Editing a nanobody against the PH domain of insulin receptor substrate 1

The target was the PH domain of rat insulin receptor substrate 1: DVRKVGYLRKPKSMHKRFFVLRAASEAGGPARLEYYENEKKWRHKSSAPKRSIPLESCFNINKRADSKNKHLVALYTRDEHFAIAADSEAEQDSWYQALLQLHN

The starting binder was a nanobody, numbered here sequentially rather than by an antibody scheme: QVQLVESGGGLVQAGGSLRLSCAVSGRSISEFDMGWFRQAPGKEREFVAGISSDGSLKYVADSAKGRFTISRDNAKNSVYLQMDSLKPEDTALYYCAAAPALPGIYSRDEEDFAYWGQGTQVTVSS

Backbone model:
Amino acid sequence: DVRKVGYLRKPKSMHKRFFVLRAASEAGGPARLEYYENEKKWRHKSSAPKRSIPLESCFNINKRADSKNKHLVALYTRDEHFAIAADSEAEQDSWYQALLQLHN
Amino acid sequence: QVQLVESGGGLVQAGGSLRLSCAVSGRSISEFDMGWFRQAPGKEREFVAGISSDGSLKYVADSAKGRFTISRDNAKNSVYLQMDSLKPEDTALYYCAAAPALPGIYSRDEEDFAYWGQGTQVTVSS
């Protein structure tokens, strides 16, 4: 059910975290964006993600930028506005398109 | 240099109230989204309540909804957590935290908070 993985930054702290985008499946549940401290943690079978954001809870997903973060993707839910920062426009667009494919 | 100092913790009986304060120095709290987190012994730190830099958005975790109220006072450069109807499960070390404001983005993720206080202990007896 894994559709995309890679390192992205948390935009306010600038910490790199390993993100995993998962498609919906009977065994795994709804489509969701997860992150781990690093890839090693993700590969350990017993590790749980630090966060898991169900895409169905998002009412909007869009690309953003500000003076500090040029390549953001924001996921908007009722409880929070979650954001990821990519290092390039190409990476930003790749994640954005993957999220839209699973969100729609 | 930004420093956050919590106060107002203590021992209180179930059903009681406490008001936590977080004094911020170094920079104006108008630059930050502010939050309260807590950590009980043996548990992971969890979000309690947050308030956006302009005060327009407030969030309270489900476990505290209806009982806790967050507020900010920019003139005193301080943030407050009013805690009412306290329960023994509210016993924890309470931290104030600050995240640089990002217009239109507010997150409950502790990874977004750059500055943290040392915490103030709240103990609720049954």

All structures and changes in binding were predicted by computer, not measured in the lab.

The first mutant combined G104L and R108K in the binder's CDR3 loop. Gly104 had made a backbone hydrogen bond to target His81, and Arg108 had made one to target Glu80. Note that the pair was expected to strengthen the complex, so it became the running best. Both bonds survived, and Lys108 also lay against Glu80. Lysine may have fitted better beside this acidic residue, although the mutant could not separate the two edits.

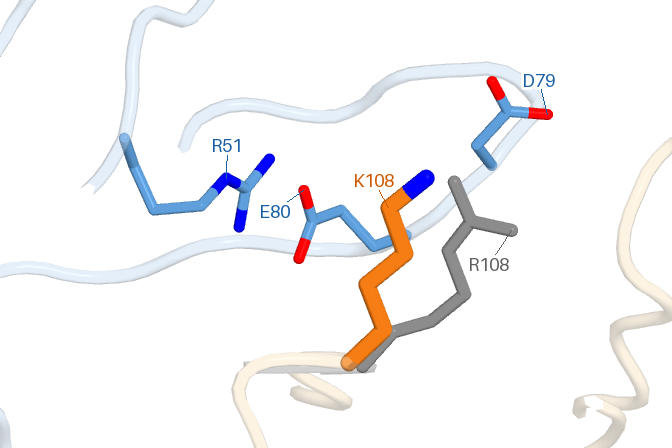
R108K beside target Arg51, Asp79 and Glu80, with the old side chain in gray, the new one in orange and target residues in blue. These views use one predicted model apiece and draw its polar contacts as dashes; the text follows the consensus of the predictions, so the two can differ.

The edit L104P replaced the new leucine, whose backbone bonded to target His81. With proline there, the binder was expected to bind about as tightly, and the running best kept Leu104. Pro104 retained the bond and rested against target Arg64. Binder Ser107 gained a hydrogen bond to target Glu80, while binder Pro103 lost its bond to Arg64, so gains and losses may have cancelled.

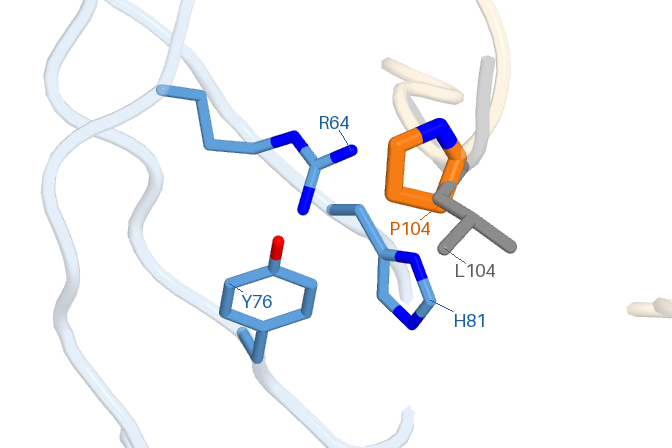
L104P with target Arg64, Tyr76 and His81.

In CDR2, Y59Q replaced a tyrosine that lay across target Arg78, Asp79 and Glu80 and hydrogen-bonded to His81. What this edit did was reduce predicted binding sharply, and it was dropped. Gln59 touched only Asp79. Binder Pro103 also lost its bond to target Arg64, and binder Glu111 its salt bridge to target Lys50. A slim, flexible glutamine probably could not cover the surface that the aromatic ring had covered.

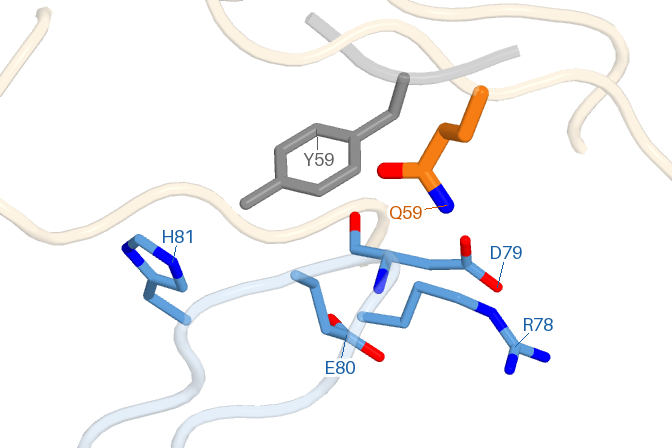
Y59Q with target Arg78, Asp79, Glu80 and His81.

The next mutant paired S107P with D109V in CDR3. Ser107 had only grazed the target, whereas Asp109 formed salt bridges with target Lys10 and Arg51 and a hydrogen bond with Tyr35. These edits were expected to weaken the complex greatly and were not kept. The binder could no longer be placed reliably. Valine cannot pair with basic residues, and proline restricts the backbone, so either edit could have been responsible.

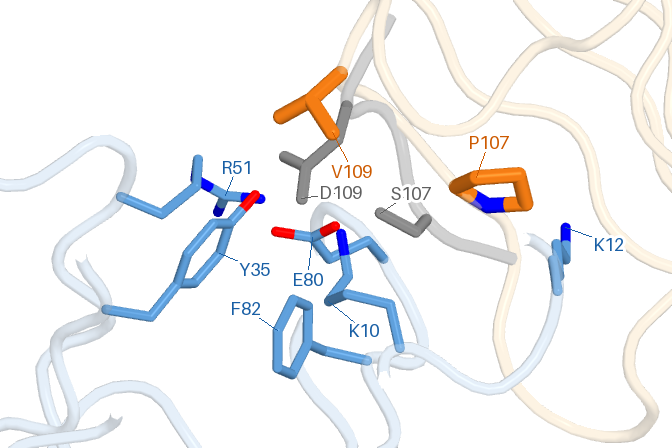
D109V and S107P laid onto the earlier design's pose, with target Lys10, Lys12, Tyr35, Arg51, Glu80 and Phe82.

P103L, D109S and E111Q were then made together. The backbone of Pro103 had bonded to target Arg64, and Asp109 had paired with target Lys10 and Arg51. Glu111 had paired with target Lys10, Arg17 and Lys50, and both acids had bonded to target Tyr35. With these edits, the binder was expected to bind far less tightly, and the running best stood. No dependable pose emerged. Removing negative charge opposite a basic patch was a plausible cause, though the lost proline may also have mattered.

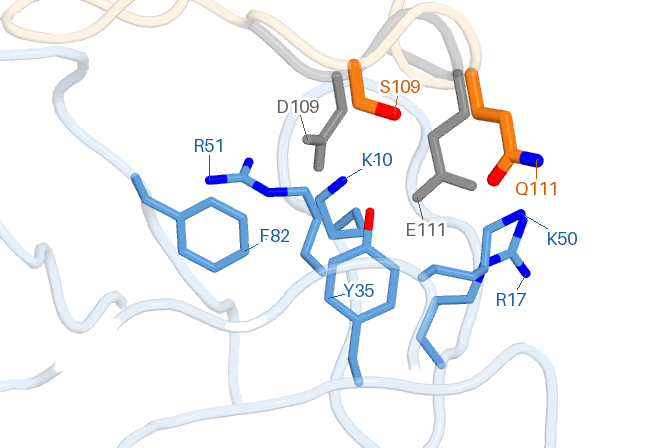
E111Q and D109S laid onto the earlier design's pose, with target Lys10, Arg17, Tyr35, Lys50, Arg51 and Phe82.

Another mutant carried Y59S, P103Q and I105S. Tyr59 had spanned target residues Arg78 to His81, Pro103 had bonded to target Arg64, and Ile105 had sat against target Ala83. Their joint effect was to cut predicted binding steeply, and they were set aside. Ser59 reached only Asp79, Gln103 made no lasting contact, and Ser105 bonded to the backbone of His81, which lost its bond from binder Leu104. New contacts from binder Pro100 and Tyr106 apparently could not make up for the lost packing and bonds.

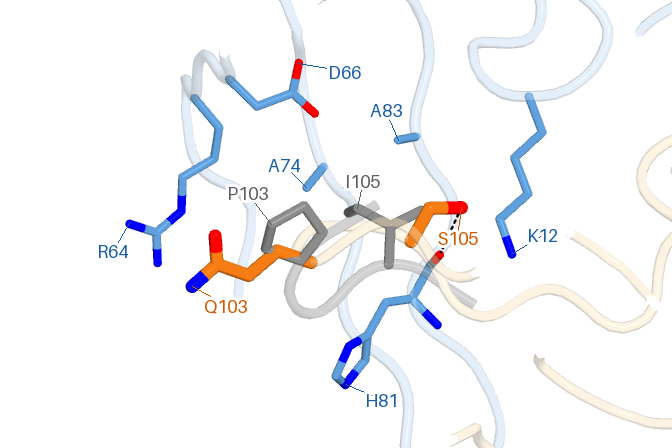
I105S and P103Q with target Lys12, Arg64, Asp66, Ala74, His81 and Ala83.

P103I alone changed the proline whose backbone bonded to target Arg64. Note that this single edit was expected to weaken the complex severely, so Pro103 stayed. The modelled pose was too uncertain to show new contacts. Isoleucine has a backbone carbonyl just as proline does, which suggested that the ring mattered for holding CDR3 in shape.

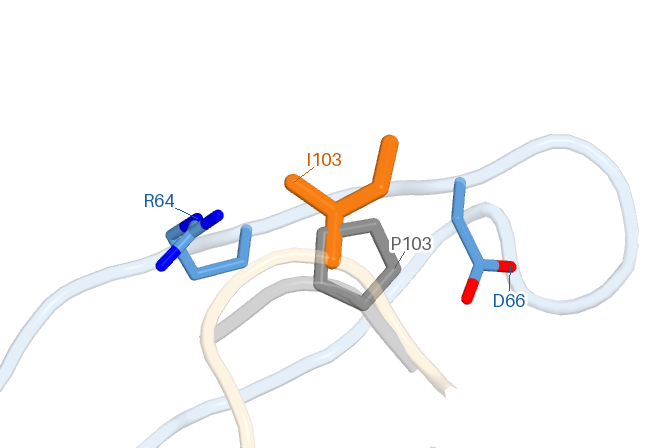
P103I with target Arg64 and Asp66.

I105T and D109I altered the isoleucine next to target Ala83 and the aspartate held by target Lys10, Tyr35 and Arg51. With both edits, the binder was expected to bind much less tightly, and neither was retained. Its position on the target was unresolved. A hydrocarbon side chain probably suited the charged site poorly, but the smaller, more polar Thr105 could have contributed.

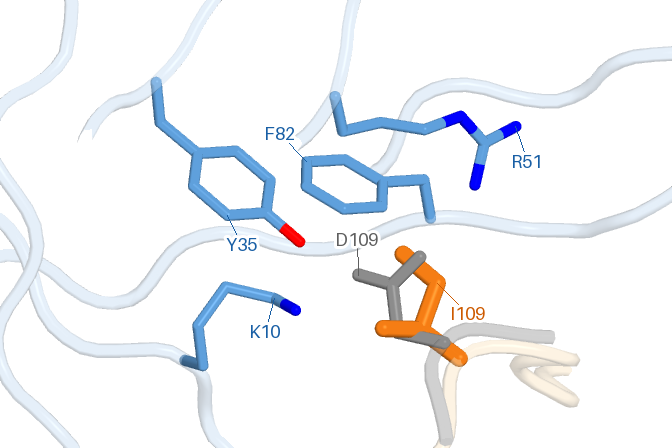
D109I with target Lys10, Tyr35, Arg51 and Phe82.

L57V, S107A and D109P came next. Leu57 in CDR2 had leaned on target His81, Ser107 had made only glancing contacts, and Asp109 had bridged target Lys10 and Arg51. What the combination did was lower predicted binding greatly, leaving the running best unchanged. Again there was no trustworthy pose. Loss of the Asp109 carboxylate was a recurring suspect, although it had always come with other edits.

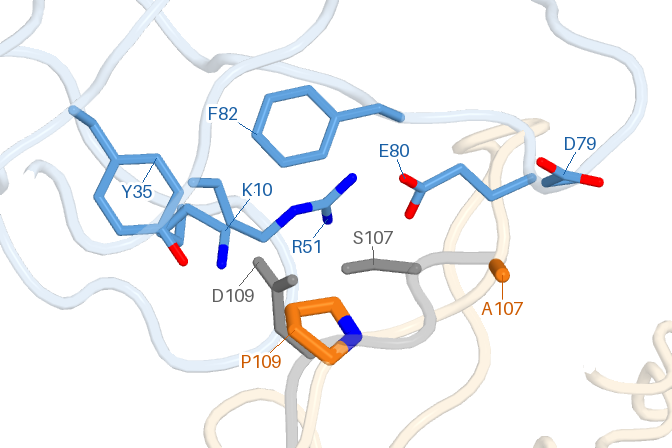
D109P and S107A laid onto the earlier design's pose, with target Lys10, Tyr35, Arg51, Asp79, Glu80 and Phe82.

L104G restored the original glycine in place of the leucine whose backbone bonded to target His81. This reversal was expected to strengthen the complex, and it became the running best. Gly104 made the same bond, so the contacts did not explain the gain. Perhaps glycine let the loop bend more comfortably than leucine or proline did. The binder now differed from the start only by R108K, which identified that edit as the helpful part of the first mutant.

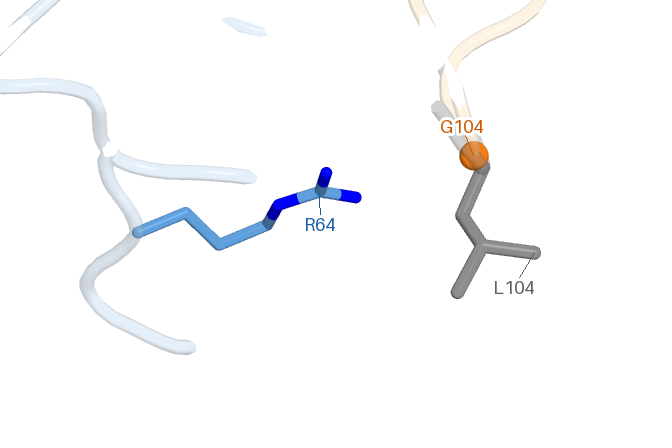
L104G with target Arg64.

L102F and S107N were made on this new background. Leu102 had nestled against target Pro11 and Lys12, while Ser107 lay in light contact with target Glu80 and nearby residues. With these replacements, the binder was expected to hold the target far less tightly, and both were discarded. The prediction settled on no clear arrangement. Both new side chains were larger, so crowding at either position was possible.

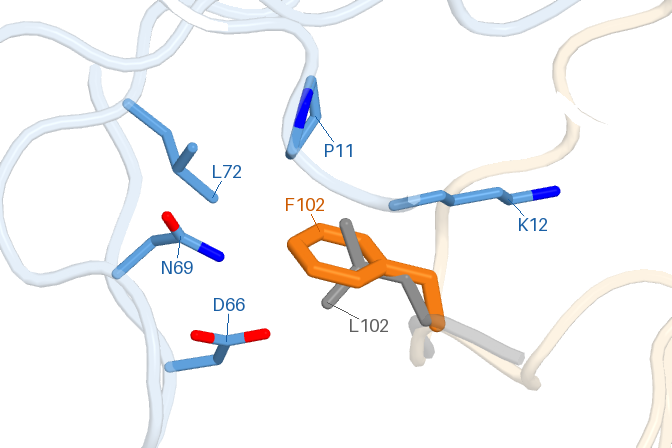
L102F with target Pro11, Lys12, Asp66, Asn69 and Leu72.

I105M replaced an isoleucine that now touched target Arg64, His81 and Ala83. What methionine did was reduce predicted binding, so Ile105 remained. Met105 kept those neighbors and also reached target Ala74. Elsewhere, binder Tyr106 gained a backbone bond to His81, and binder Tyr59 lost contact with target Arg78. The stiffer, branched isoleucine may have suited the site better despite its shorter reach.

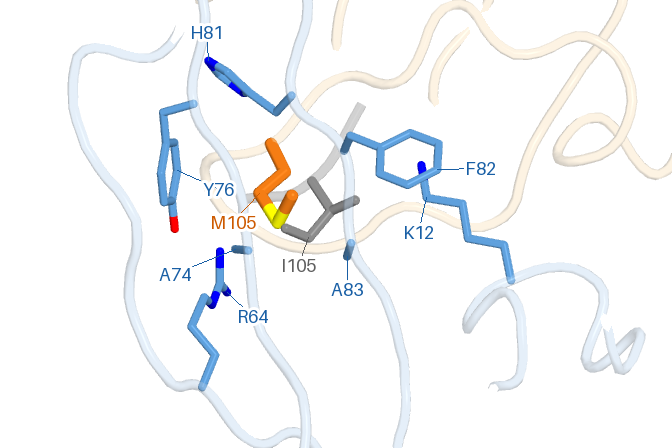
I105M with target Lys12, Arg64, Ala74, Tyr76, His81, Phe82 and Ala83.

The following mutant joined S28T and F32L in CDR1 with L102I in CDR3. Neither Ser28 nor Phe32 had touched the target consistently, while Leu102 had rested on target Pro11 and Lys12. Note that these edits were expected to strengthen the complex, and all three entered the running best. Thr28 and Leu32 still made no regular contact, Ile102 kept the same partners, and binder Ser107 gained a hydrogen bond to target Glu80. A subtle adjustment of the loops may have helped, but no single edit could be credited.

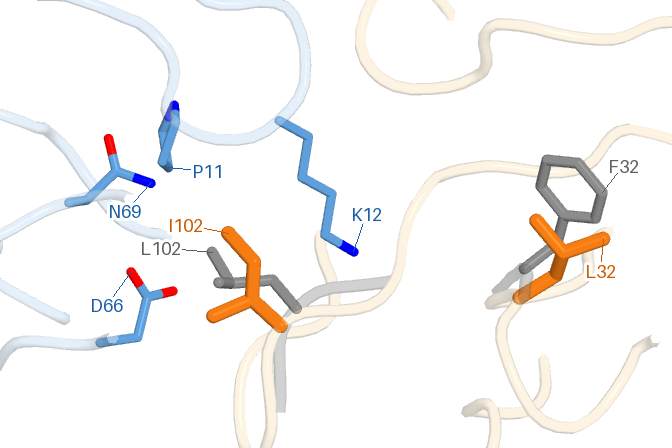
L102I and F32L with target Pro11, Lys12, Asp66 and Asn69.

Y106I changed a CDR3 tyrosine whose backbone was hydrogen-bonded to the backbone of target His81. With isoleucine there, the binder was expected to bind much less tightly, and the edit was rejected. The backbone bond persisted, and new contacts included a salt bridge from binder Lys108 to target Asp79. However, binder Ser107 lost its hydrogen bond to target Glu80, and binder Tyr59 its contact with target Arg78. These exchanges did not readily explain so large a fall. The tyrosine ring may have supported the fold of the loop.

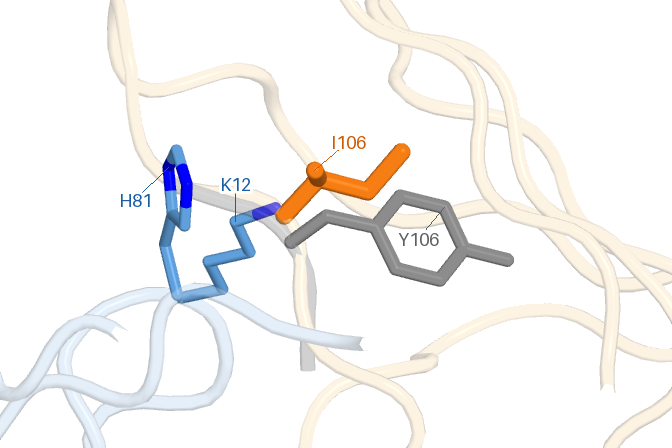
Y106I with target Lys12 and His81.

K58R in CDR2 was then combined with P100I and I102L in CDR3. Lys58 had made no stable contact, Pro100 had brushed target Lys12, and Ile102 had lain against target Pro11 and Lys12. What this set did was reduce predicted binding greatly, and it was not carried forward. Arg58 still lacked a steady partner, Ile100 only skimmed target Lys12 and Lys68, and Leu102 kept the existing contacts. The interface thus offered little explanation, though losing Pro100 might have loosened CDR3.

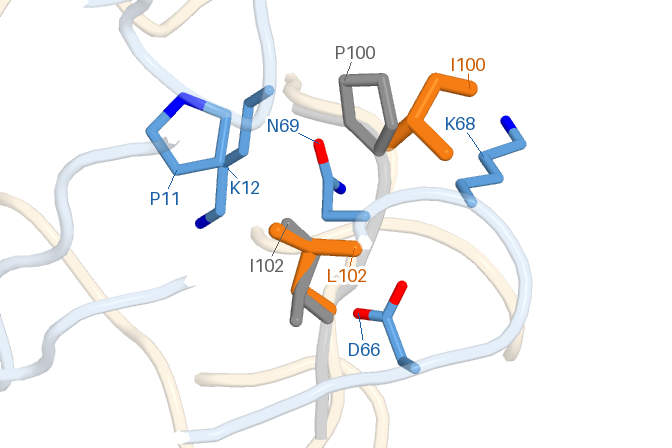
I102L and P100I with target Pro11, Lys12, Asp66, Lys68 and Asn69.

A99Q, D109W and E111N all fell in CDR3. Ala99 had scarcely met target Lys12, whereas Asp109 and Glu111 between them had engaged target Lys10, Arg17, Tyr35 and Arg51. The edits were expected to leave the complex far weaker, and the running best was retained. No pose could be assigned with confidence. The loss of both charges was a likely cause, perhaps compounded by the bulk of tryptophan.

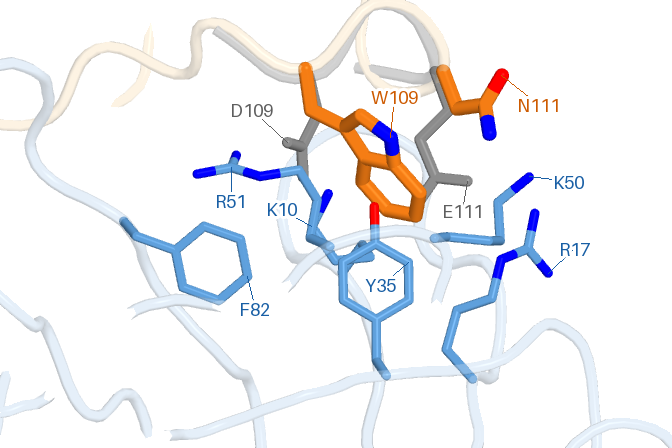
E111N and D109W laid onto the earlier design's pose, with target Lys10, Arg17, Tyr35, Lys50, Arg51 and Phe82.

E111K reversed the charge of a glutamate that formed salt bridges with target Lys10 and Arg17 and a hydrogen bond with Tyr35. With this edit, the binder was expected to bind far less tightly, so Glu111 was kept. The modelled binder moved to a different pose, in which Lys111 merely grazed target Phe59 and Asn60. The basic patch probably repelled the lysine. As a single edit, this gave the most direct evidence that the patch preferred an acid.

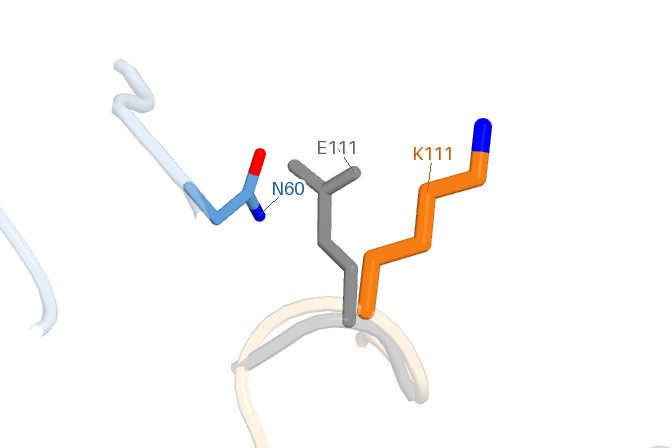
E111K with target Asn60, the old binder laid onto the new pose.

L57Q and Y59R changed two CDR2 residues. Leu57 had touched target His81, and Tyr59 had covered target Arg78, Asp79 and Glu80. What the pair did was reduce predicted binding, and it was not adopted. Gln57 hardly reached His81, while Arg59 lay against Asp79 and bonded to its backbone without forming a salt bridge. Among shifts elsewhere, binder Ser107 lost its hydrogen bond to Glu80. The new polar contacts probably did not repay the packing lost at the two positions.

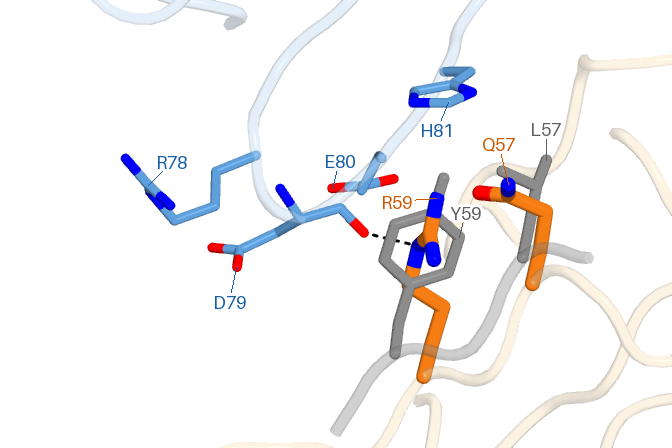
Y59R and L57Q with target Arg78, Asp79, Glu80 and His81.

The best design overall therefore carried S28T, F32L, L102I and R108K. It was predicted to bind far better than the starting nanobody, and its interface was modelled with confidence.

Its sequence was: QVQLVESGGGLVQAGGSLRLSCAVSGRTISELDMGWFRQAPGKEREFVAGISSDGSLKYVADSAKGRFTISRDNAKNSVYLQMDSLKPEDTALYYCAAAPAIPGIYSKDEEDFAYWGQGTQVTVSS

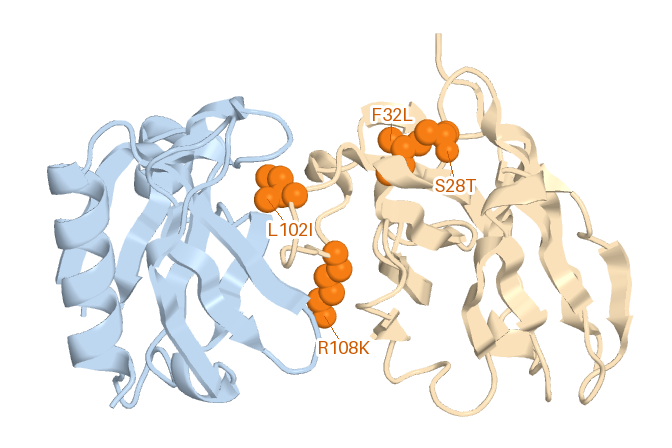
The whole final complex, with the target in pale blue, the binder in pale orange and the side chains that differ from the start as orange spheres.

Taken together, the predictions favored a binder with acidic CDR3 residues facing the target's basic patch. Binder Asp109, Glu111 and Asp112 between them paired with target Lys10, Arg17 and Arg51, and the first two also bonded to target Tyr35. Binder Asp33 in CDR1 added a salt bridge to target Lys12. The predictions also favored a loop that presented its backbone to target Arg64, Glu80 and His81, with proline at binder position 103, glycine at 104, tyrosine at 106 and lysine at 108, and with the small Ser107 bonding to Glu80.

For packing, the favored binder placed branched aliphatic side chains at position 102 against target Pro11 and Lys12, at 105 against target Arg64, His81 and Ala83, and at 57 against His81. Its aromatic Tyr59 lay across target Arg78 to Glu80. Single edits argued against a positive charge at binder position 111, methionine at 105, and giving up the rings of Tyr59, Pro103 or Tyr106. Combined edits argued, less directly, against removing the acid at 109. Even residues that met the target only through their backbone were not free to change, probably because their side chains helped set the shape of the loop.